Side-chain changes in a minibinder against OsmC

The target is the osmotically inducible protein OsmC from Alphaproteobacteria: MGNIVTVKEHSKGTSERSRPKNGKMGGVYTQDVLARGHHLYADEPEDLGGTDLGPSPFEFVLAGLGSCTTITLRMYANRKKWPVAHIGVDVSYKKSGFGADMKSVFIRKITIEGDLDEAQLKRMMAIANKCPVHKMLEAETEIQTEWV

The starting design is a minibinder of 80 residues: EEYSPRGAIEDLRRRIAENKHDHEAMLFILMQNEVLLDDIENDDGELTEAEKAEYAAQARELIVEARAVIAAIEEEEAAQ

Modelled complex:
Amino acid sequence: MGNIVTVKEHSKGTSERSRPKNGKMGGVYTQDVLARGHHLYADEPEDLGGTDLGPSPFEFVLAGLGSCTTITLRMYANRKKWPVAHIGVDVSYKKSGFGADMKSVFIRKITIEGDLDEAQLKRMMAIANKCPVHKMLEAETEIQTEWV
Amino acid sequence: EEYSPRGAIEDLRRRIAENKHDHEAMLFILMQNEVLLDDIENDDGELTEAEKAEYAAQARELIVEARAVIAAIEEEEAAQ
Repeated sequence: MGNIVTVKEHSKGTSERSRPKNGKMGGVYTQDVLARGHHLYADEPEDLGGTDLGPSPFEFVLAGLGSCTTITLRMYANRKKWPVAHIGVDVSYKKSGFGADMKSVFIRKITIEGDLDEAQLKRMMAIANKCPVHKMLEAETEIQTEWV
Repeated sequence: EEYSPRGAIEDLRRRIAENKHDHEAMLFILMQNEVLLDDIENDDGELTEAEKAEYAAQARELIVEARAVIAAIEEEEAAQ
């Protein structure tokens, strides 16, 4: 197995509390996310009964695709020694279709700052499709679940 | 300085050797090798035909090697 990401509820039972963050305590949906020694919070927005201490589950998926995209583009630009000053991406999600044909559509809006010509920008767009997370999301996927 | 696939090939060969137990790193290395081969095969006049053939052969060897490393990692994971 490659990297393992551990997600656990921030609080255990009704008698356990974490230290407040910015004057707020976590709520019933606040999660501790542990990834390769890095700690993050996941939560839901207040509109959905959360405490907004971190990105939502869907936003973590979008961040995964986005960061894979910008890293892939940076790796390519560096290899080619192209003068790319900054790479950014806005990632969003919508559902398309209906009933049994419903599918998720991920939308990336890429910004590249640098003195690149039209051919170079076209090549960067093509390279964005090569990132491993993009390929994972387009592939047929199985989720296996077990108790431990 | 003028871009040459030789440097990219040498770098990717080194990175395969350095990352042979890191699944995520190897997925990115494989992607970079595949992109390199695509760049070489679609070169628009910067390489001679002899250079294209030489560099493409080397890039293909690295792709085969990277896939074998990834398969070995995945087999090891399946054995748990």

The binder has three helices and meets the target mainly through helix 2. Along it, Leu27, Phe28, Met31, Gln32 and Val35 cover a largely nonpolar patch that includes target Cys68, Thr72, Met75, Tyr76, Ile127 and Pro132. Beside this patch lie the target's positively charged Arg79, Lys80, Arg123 and Lys135, met by binder Glu34, Asp38 and Asp39. Helix 3 reaches the target's N-terminus.

All structures and shifts in binding described here are computational predictions, not laboratory observations. Each mutant is made from, and compared with, the reference, meaning the best design so far.

1. Glutamate 75, on binder helix 3, changes to alanine. Glu75 has no steady contact with the target. Carrying this change, the binder is predicted to bind like the reference. Ala75 makes no contact either, which probably explains the indifference, and the change is not kept.

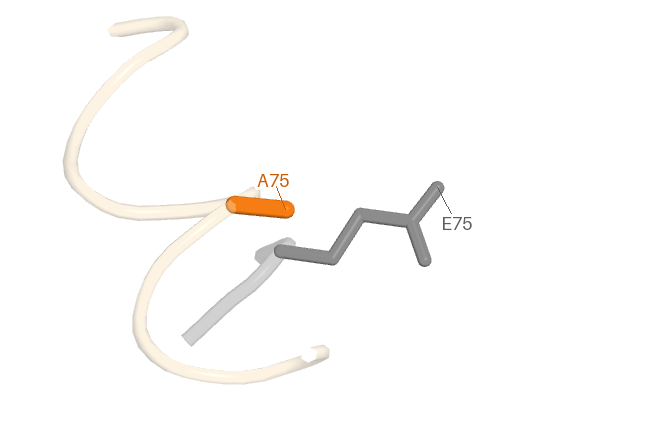
Glutamate 75 to alanine, with the old side chain gray and the new one orange; target residues, blue in these close-ups, are too distant to appear here. These views use one predicted model apiece and draw its polar contacts as dashes; the text follows the consensus of the predictions, so the two can differ.

2. Alanine 68, also on helix 3 and clear of the target, changes to glutamate. In this model, the change appears to leave the binder no better or worse at binding. The added carboxylate finds no partner on the target, and the reference stands.

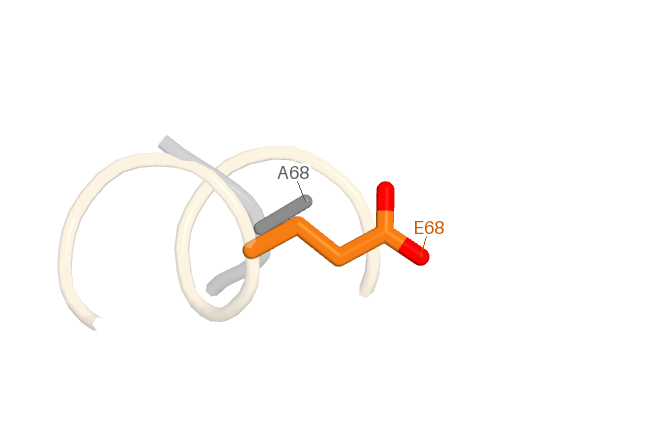
Alanine 68 to glutamate, with no target residue near enough to draw.

3. Aspartate 38 on helix 2 changes to leucine. Asp38 forms a salt bridge with target Arg123. For this mutant, we'd expect binding to be far weaker than the reference's. The binder can no longer be placed reliably, so its new contacts are unknown. Loss of the charge pair is a likely cause, and Asp38 stays.

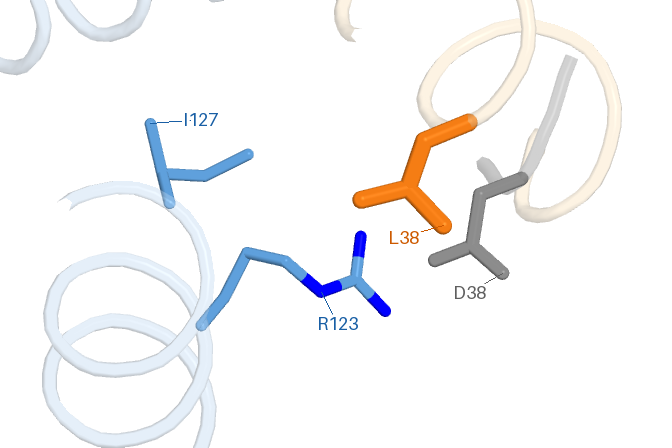
Aspartate 38 to leucine, beside target Arg123 and Ile127.

4. Glutamine 32 on helix 2 changes to valine. Gln32 rests against target Met75 and has a backbone hydrogen bond to target Arg79. With valine, the binder is predicted to bind far worse than the reference. No dependable bound structure emerges. Valine is short, branches near the backbone and suits helices less well, so it may fail to reach Met75 or unsettle the helix. Gln32 stays.

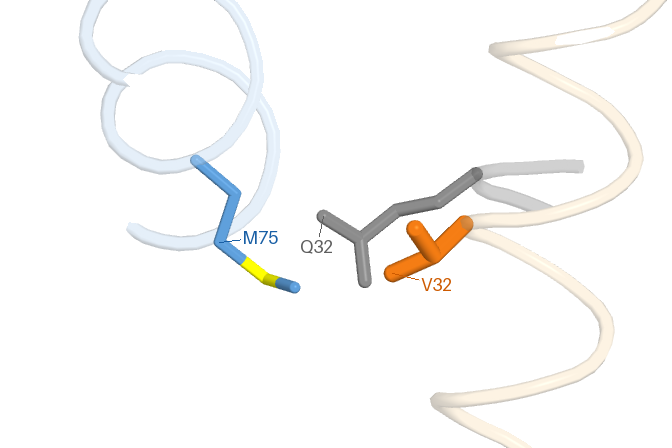
Glutamine 32 to valine, beside target Met75.

5. Leucine 36, which leans from helix 2 against target Arg79, changes to tryptophan. In this model, the change appears to leave the binder worse at binding. The arrangement of the complex is too uncertain to read, though the large indole ring may be hard to accommodate. Leu36 is retained.

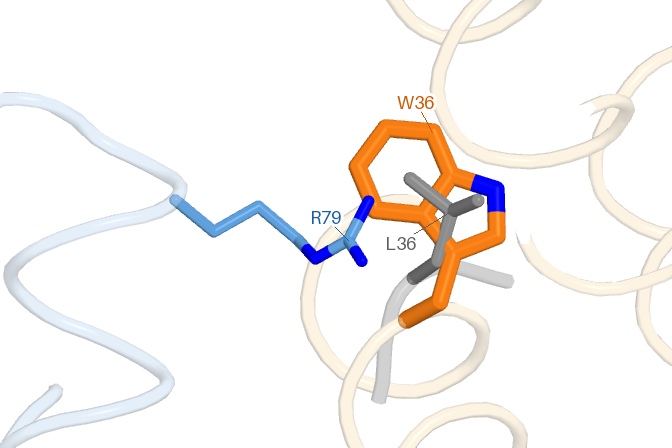
Leucine 36 to tryptophan, beside target Arg79.

6. Phenylalanine 28 on helix 2 changes to tyrosine. Phe28 sits against target Cys68, Met75 and Pro132. We'd expect this mutant to bind more strongly than the reference, and it becomes the new reference. Tyr28 keeps those neighbors and adds target Ile71, perhaps filling the patch more fully. Elsewhere, binder Glu24 loses its hydrogen bond to target Asn3, and binder Leu36 loses touch with target Arg79.

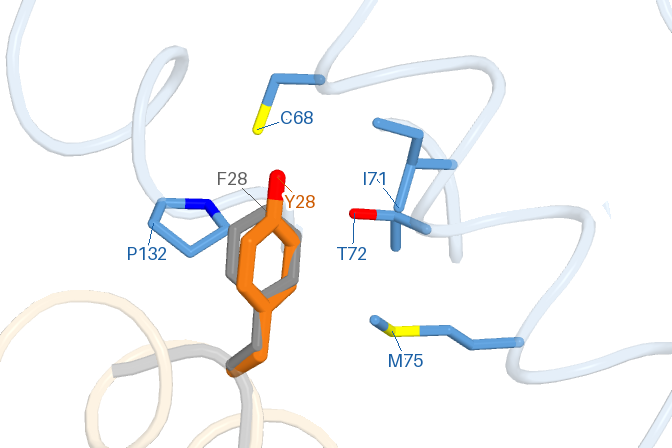
Phenylalanine 28 to tyrosine, among target Cys68, Ile71, Thr72, Met75 and Pro132.

7. Glutamate 77 on helix 3 changes to isoleucine. Glu77 hydrogen-bonds to the backbone of target Gly2. Carrying isoleucine, the binder is predicted to bind better than the reference. Ile77 lies against Gly2, and a nonpolar contact may be worth more here than a hydrogen bond that competes with water. The reference now carries Tyr28 and Ile77.

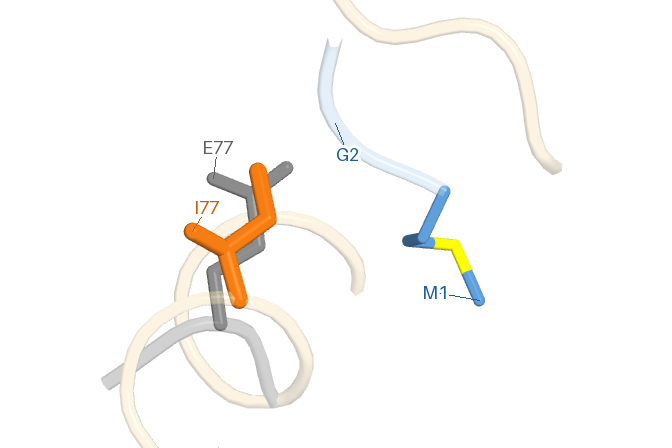
Glutamate 77 to isoleucine, beside target Met1 and Gly2.

8. Alanine 68, still out of contact on helix 3, changes to glutamate in the updated reference. Modelled binding appears neither better nor worse. Glu68 again engages nothing on the target, presumably because it is too distant, and is not carried forward.

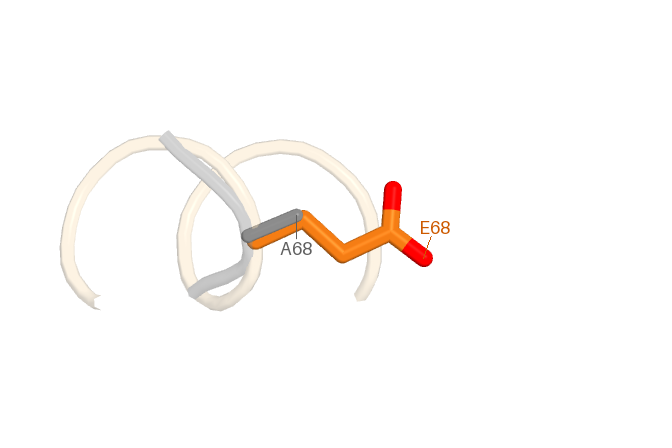
Alanine 68 to glutamate, with no target residue within drawing range.

9. Glutamine 32, touching target Met75 from helix 2, changes to glutamate. For this mutant, we'd expect binding on par with the reference's. Glu32 keeps the Met75 contact and adds a salt bridge to target Arg79, without net benefit. Glutamate shares glutamine's shape and valine does not, so shape seems to matter more than charge here. Gln32 remains.

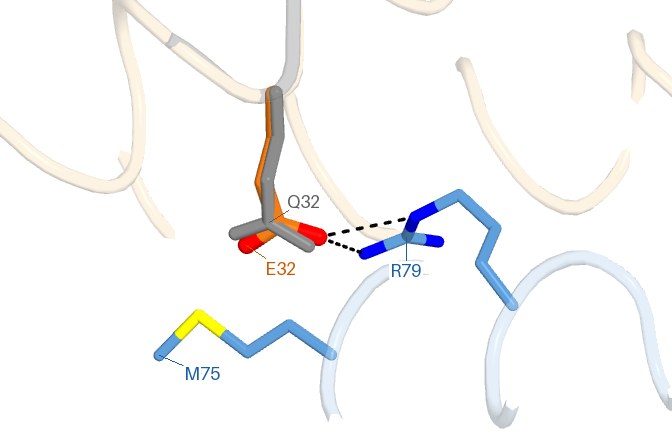
Glutamine 32 to glutamate, beside target Met75 and Arg79.

10. Leucine 36 on helix 2 changes to tryptophan again, now that the leucine has no lasting target contact. Carrying tryptophan, the binder is predicted to bind far worse than the reference. Trp36 does reach target Arg79, so the contacts alone do not explain the loss. Its bulk may disturb the neighboring charge pairs. The change is dropped.

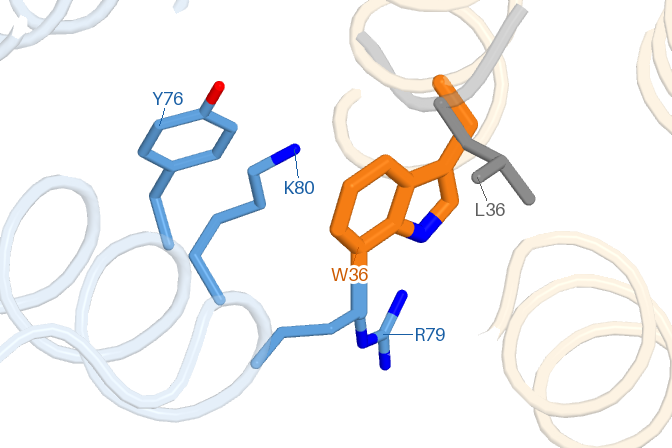
Leucine 36 to tryptophan, near target Tyr76, Arg79 and Lys80.

11. Glutamate 76 on helix 3 changes to valine. Glu76 lies against target Met1. In this model, the change appears to leave binding much as it was. Valine gives up the Met1 contact, which suggests that it contributes little. The reference is unchanged.

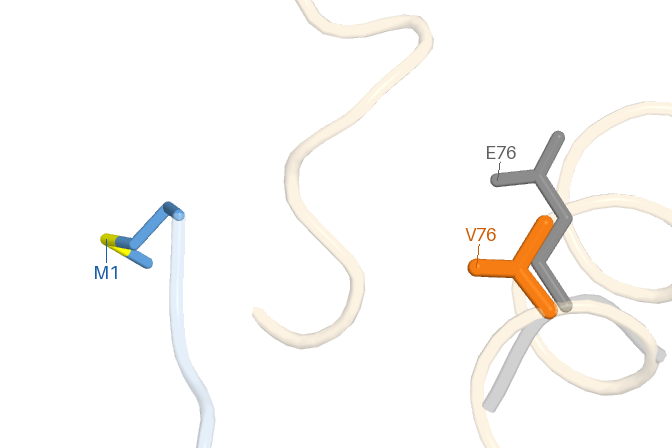
Glutamate 76 to valine, beside target Met1.

12. Glutamine 80, the binder's C-terminal residue, changes to alanine. Gln80 only grazes target Met1. We'd expect this mutant to bind about as well as the reference. Ala80 has no lasting contact, and so light a touch at a chain end is probably dispensable. Gln80 stays.

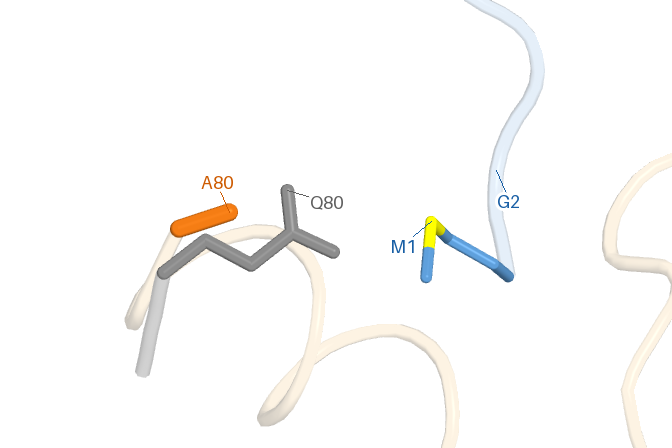
Glutamine 80 to alanine, near target Met1 and Gly2.

13. Methionine 31 on helix 2 changes to leucine. Met31 nestles against target Thr72 and Lys130. With leucine, the binder is predicted to bind worse than the reference. Leu31 touches the same residues, and binder Gln32 regains its backbone hydrogen bond to target Arg79, so no lost contact accounts for the result. Flexible, unbranched methionine may simply fit more closely, and it is retained.

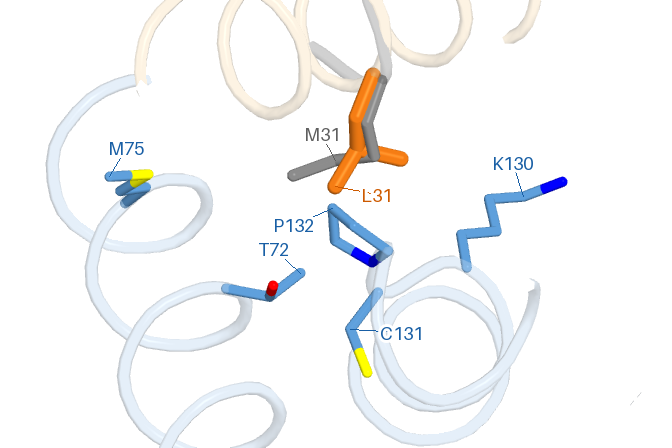
Methionine 31 to leucine, among target Thr72, Met75, Lys130, Cys131 and Pro132.

14. Glutamate 34 on helix 2 changes to alanine. Glu34 forms a salt bridge with target Lys135. In this model, the change appears to weaken binding. Ala34 has no hold on the target, and although the backbone hydrogen bond from binder Gln32 to target Arg79 returns, it apparently cannot replace the charge pair. Glu34 stays.

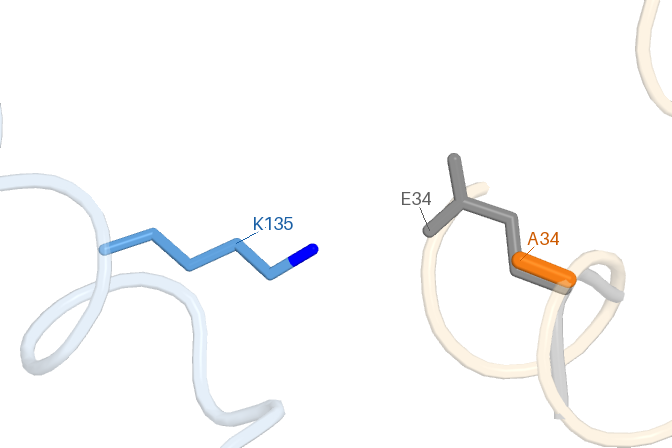
Glutamate 34 to alanine, beside target Lys135.

15. Aspartate 39 on helix 2 changes to methionine. Asp39 rests on and hydrogen-bonds to target Tyr76, while forming salt bridges with target Lys80 and Arg123. For this mutant, we'd expect binding far weaker than the reference's. Its position on the target becomes uncertain. Methionine, uncharged and poor at hydrogen bonding, probably cannot sustain this polar network. Asp39 stays.

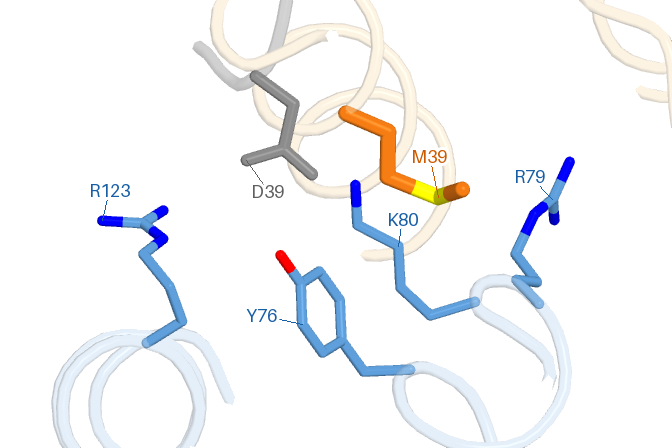
Aspartate 39 to methionine, among target Tyr76, Arg79, Lys80 and Arg123.

16. Aspartate 38, the helix 2 salt-bridge partner of target Arg123, changes to lysine. Carrying lysine, the binder is predicted to bind worse than the reference. Lys38 merely brushes Arg123, while binder Gln32 recovers its backbone hydrogen bond to target Arg79. Leucine and lysine both lose ground here, which points to a need for negative charge. Asp38 is kept.

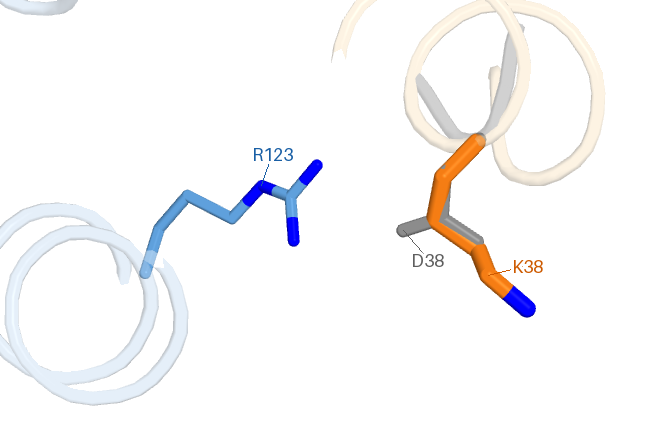
Aspartate 38 to lysine, beside target Arg123.

17. Leucine 36, without a steady target contact on helix 2, changes to aspartate. In this model, the binder appears worse at binding. Asp36 forms a salt bridge with target Arg79, but its neighbors rearrange: binder Gln32 shifts from target Met75 to Arg79, binder Ala8 leaves Arg79, and binder Asp39 no longer rests on target Tyr76. Leucine, which stays, may support the local packing better than either a charged or a bulky residue.

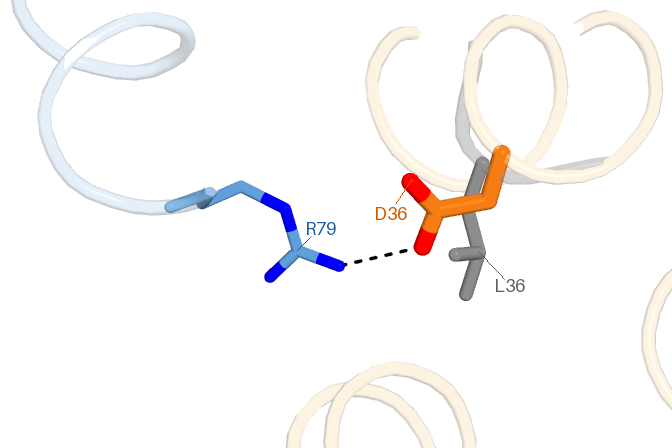
Leucine 36 to aspartate, beside target Arg79.

18. Arginine 15 on helix 1 changes to glutamate. Arg15 makes no persistent contact with the target. We'd expect this mutant to bind more strongly than the reference. Glu15 forms a salt bridge with target Arg79, plausibly turning repulsion into attraction. Binder Gln32 also gains a hydrogen bond to Arg79, and binder Glu1 and Tyr3 settle against target Lys81. Glu15 joins Tyr28 and Ile77 in the reference.

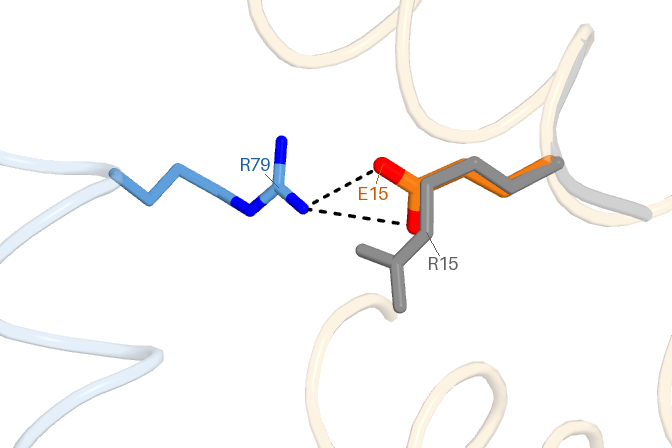
Arginine 15 to glutamate, beside target Arg79.

19. Tyrosine 28 on helix 2 changes back to phenylalanine. Tyr28 contacts target Cys68, Ile71, Met75 and Pro132. Carrying phenylalanine, the binder is predicted to bind like the reference. Phe28 keeps all these contacts, including Ile71, so the ring seems sufficient in this background, and tyrosine's earlier advantage may depend on context. Tyr28 remains.

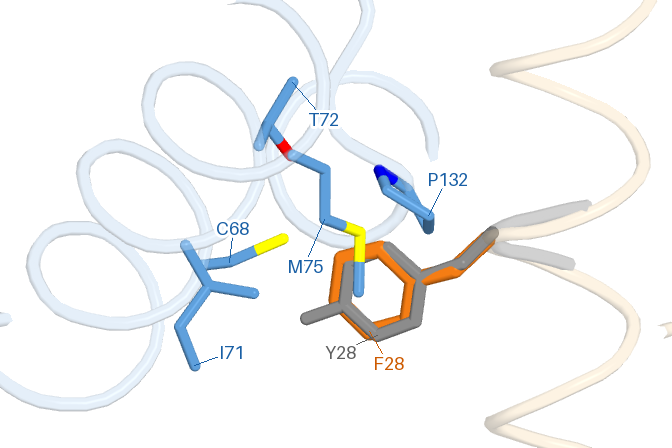
Tyrosine 28 to phenylalanine, among target Cys68, Ile71, Thr72, Met75 and Pro132.

The best design overall is mutant 18, which combines phenylalanine 28 to tyrosine, glutamate 77 to isoleucine and arginine 15 to glutamate. It is predicted to bind far better than the starting design, and its interface is modelled with confidence.

Its sequence is: EEYSPRGAIEDLRREIAENKHDHEAMLYILMQNEVLLDDIENDDGELTEAEKAEYAAQARELIVEARAVIAAIEEEIAAQ

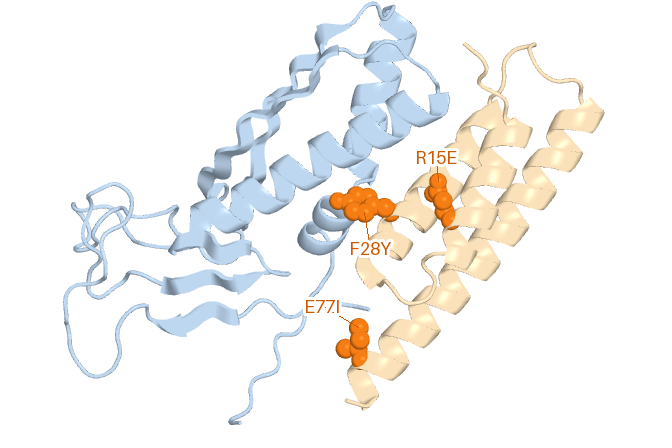
The final complex, with the target pale blue, the binder pale orange and the side chains that differ from the start as orange spheres.

Against this target, the predictions favor a binder whose helix 2 covers the nonpolar patch with well-fitted side chains: an aromatic ring at 28, methionine over leucine at 31, and glutamine or glutamate at 32. Binder Leu27 and Val35 complete this face, though neither is varied.

They also favor acidic side chains facing the target's positive charges. Binder Asp38 pairs with target Arg123, binder Asp39 with target Tyr76, Lys80 and Arg123, and binder Glu15 with target Arg79. Glutamate is preferred to alanine at binder position 34, and isoleucine to glutamate at 77, although neither shows a steady contact in the final complex. Binder positions 68, 75, 76 and 80 are indifferent to the changes tried.

The predictions argue against removing the binder's negative charge at 34, 38 or 39, placing valine at 32, or replacing Leu36 with tryptophan or aspartate. A new salt bridge is no guarantee: pairing with target Arg79 improves predicted binding from position 15, leaves it level from 32 and weakens it from 36. An added charge seems most useful where it leaves the surrounding packing intact.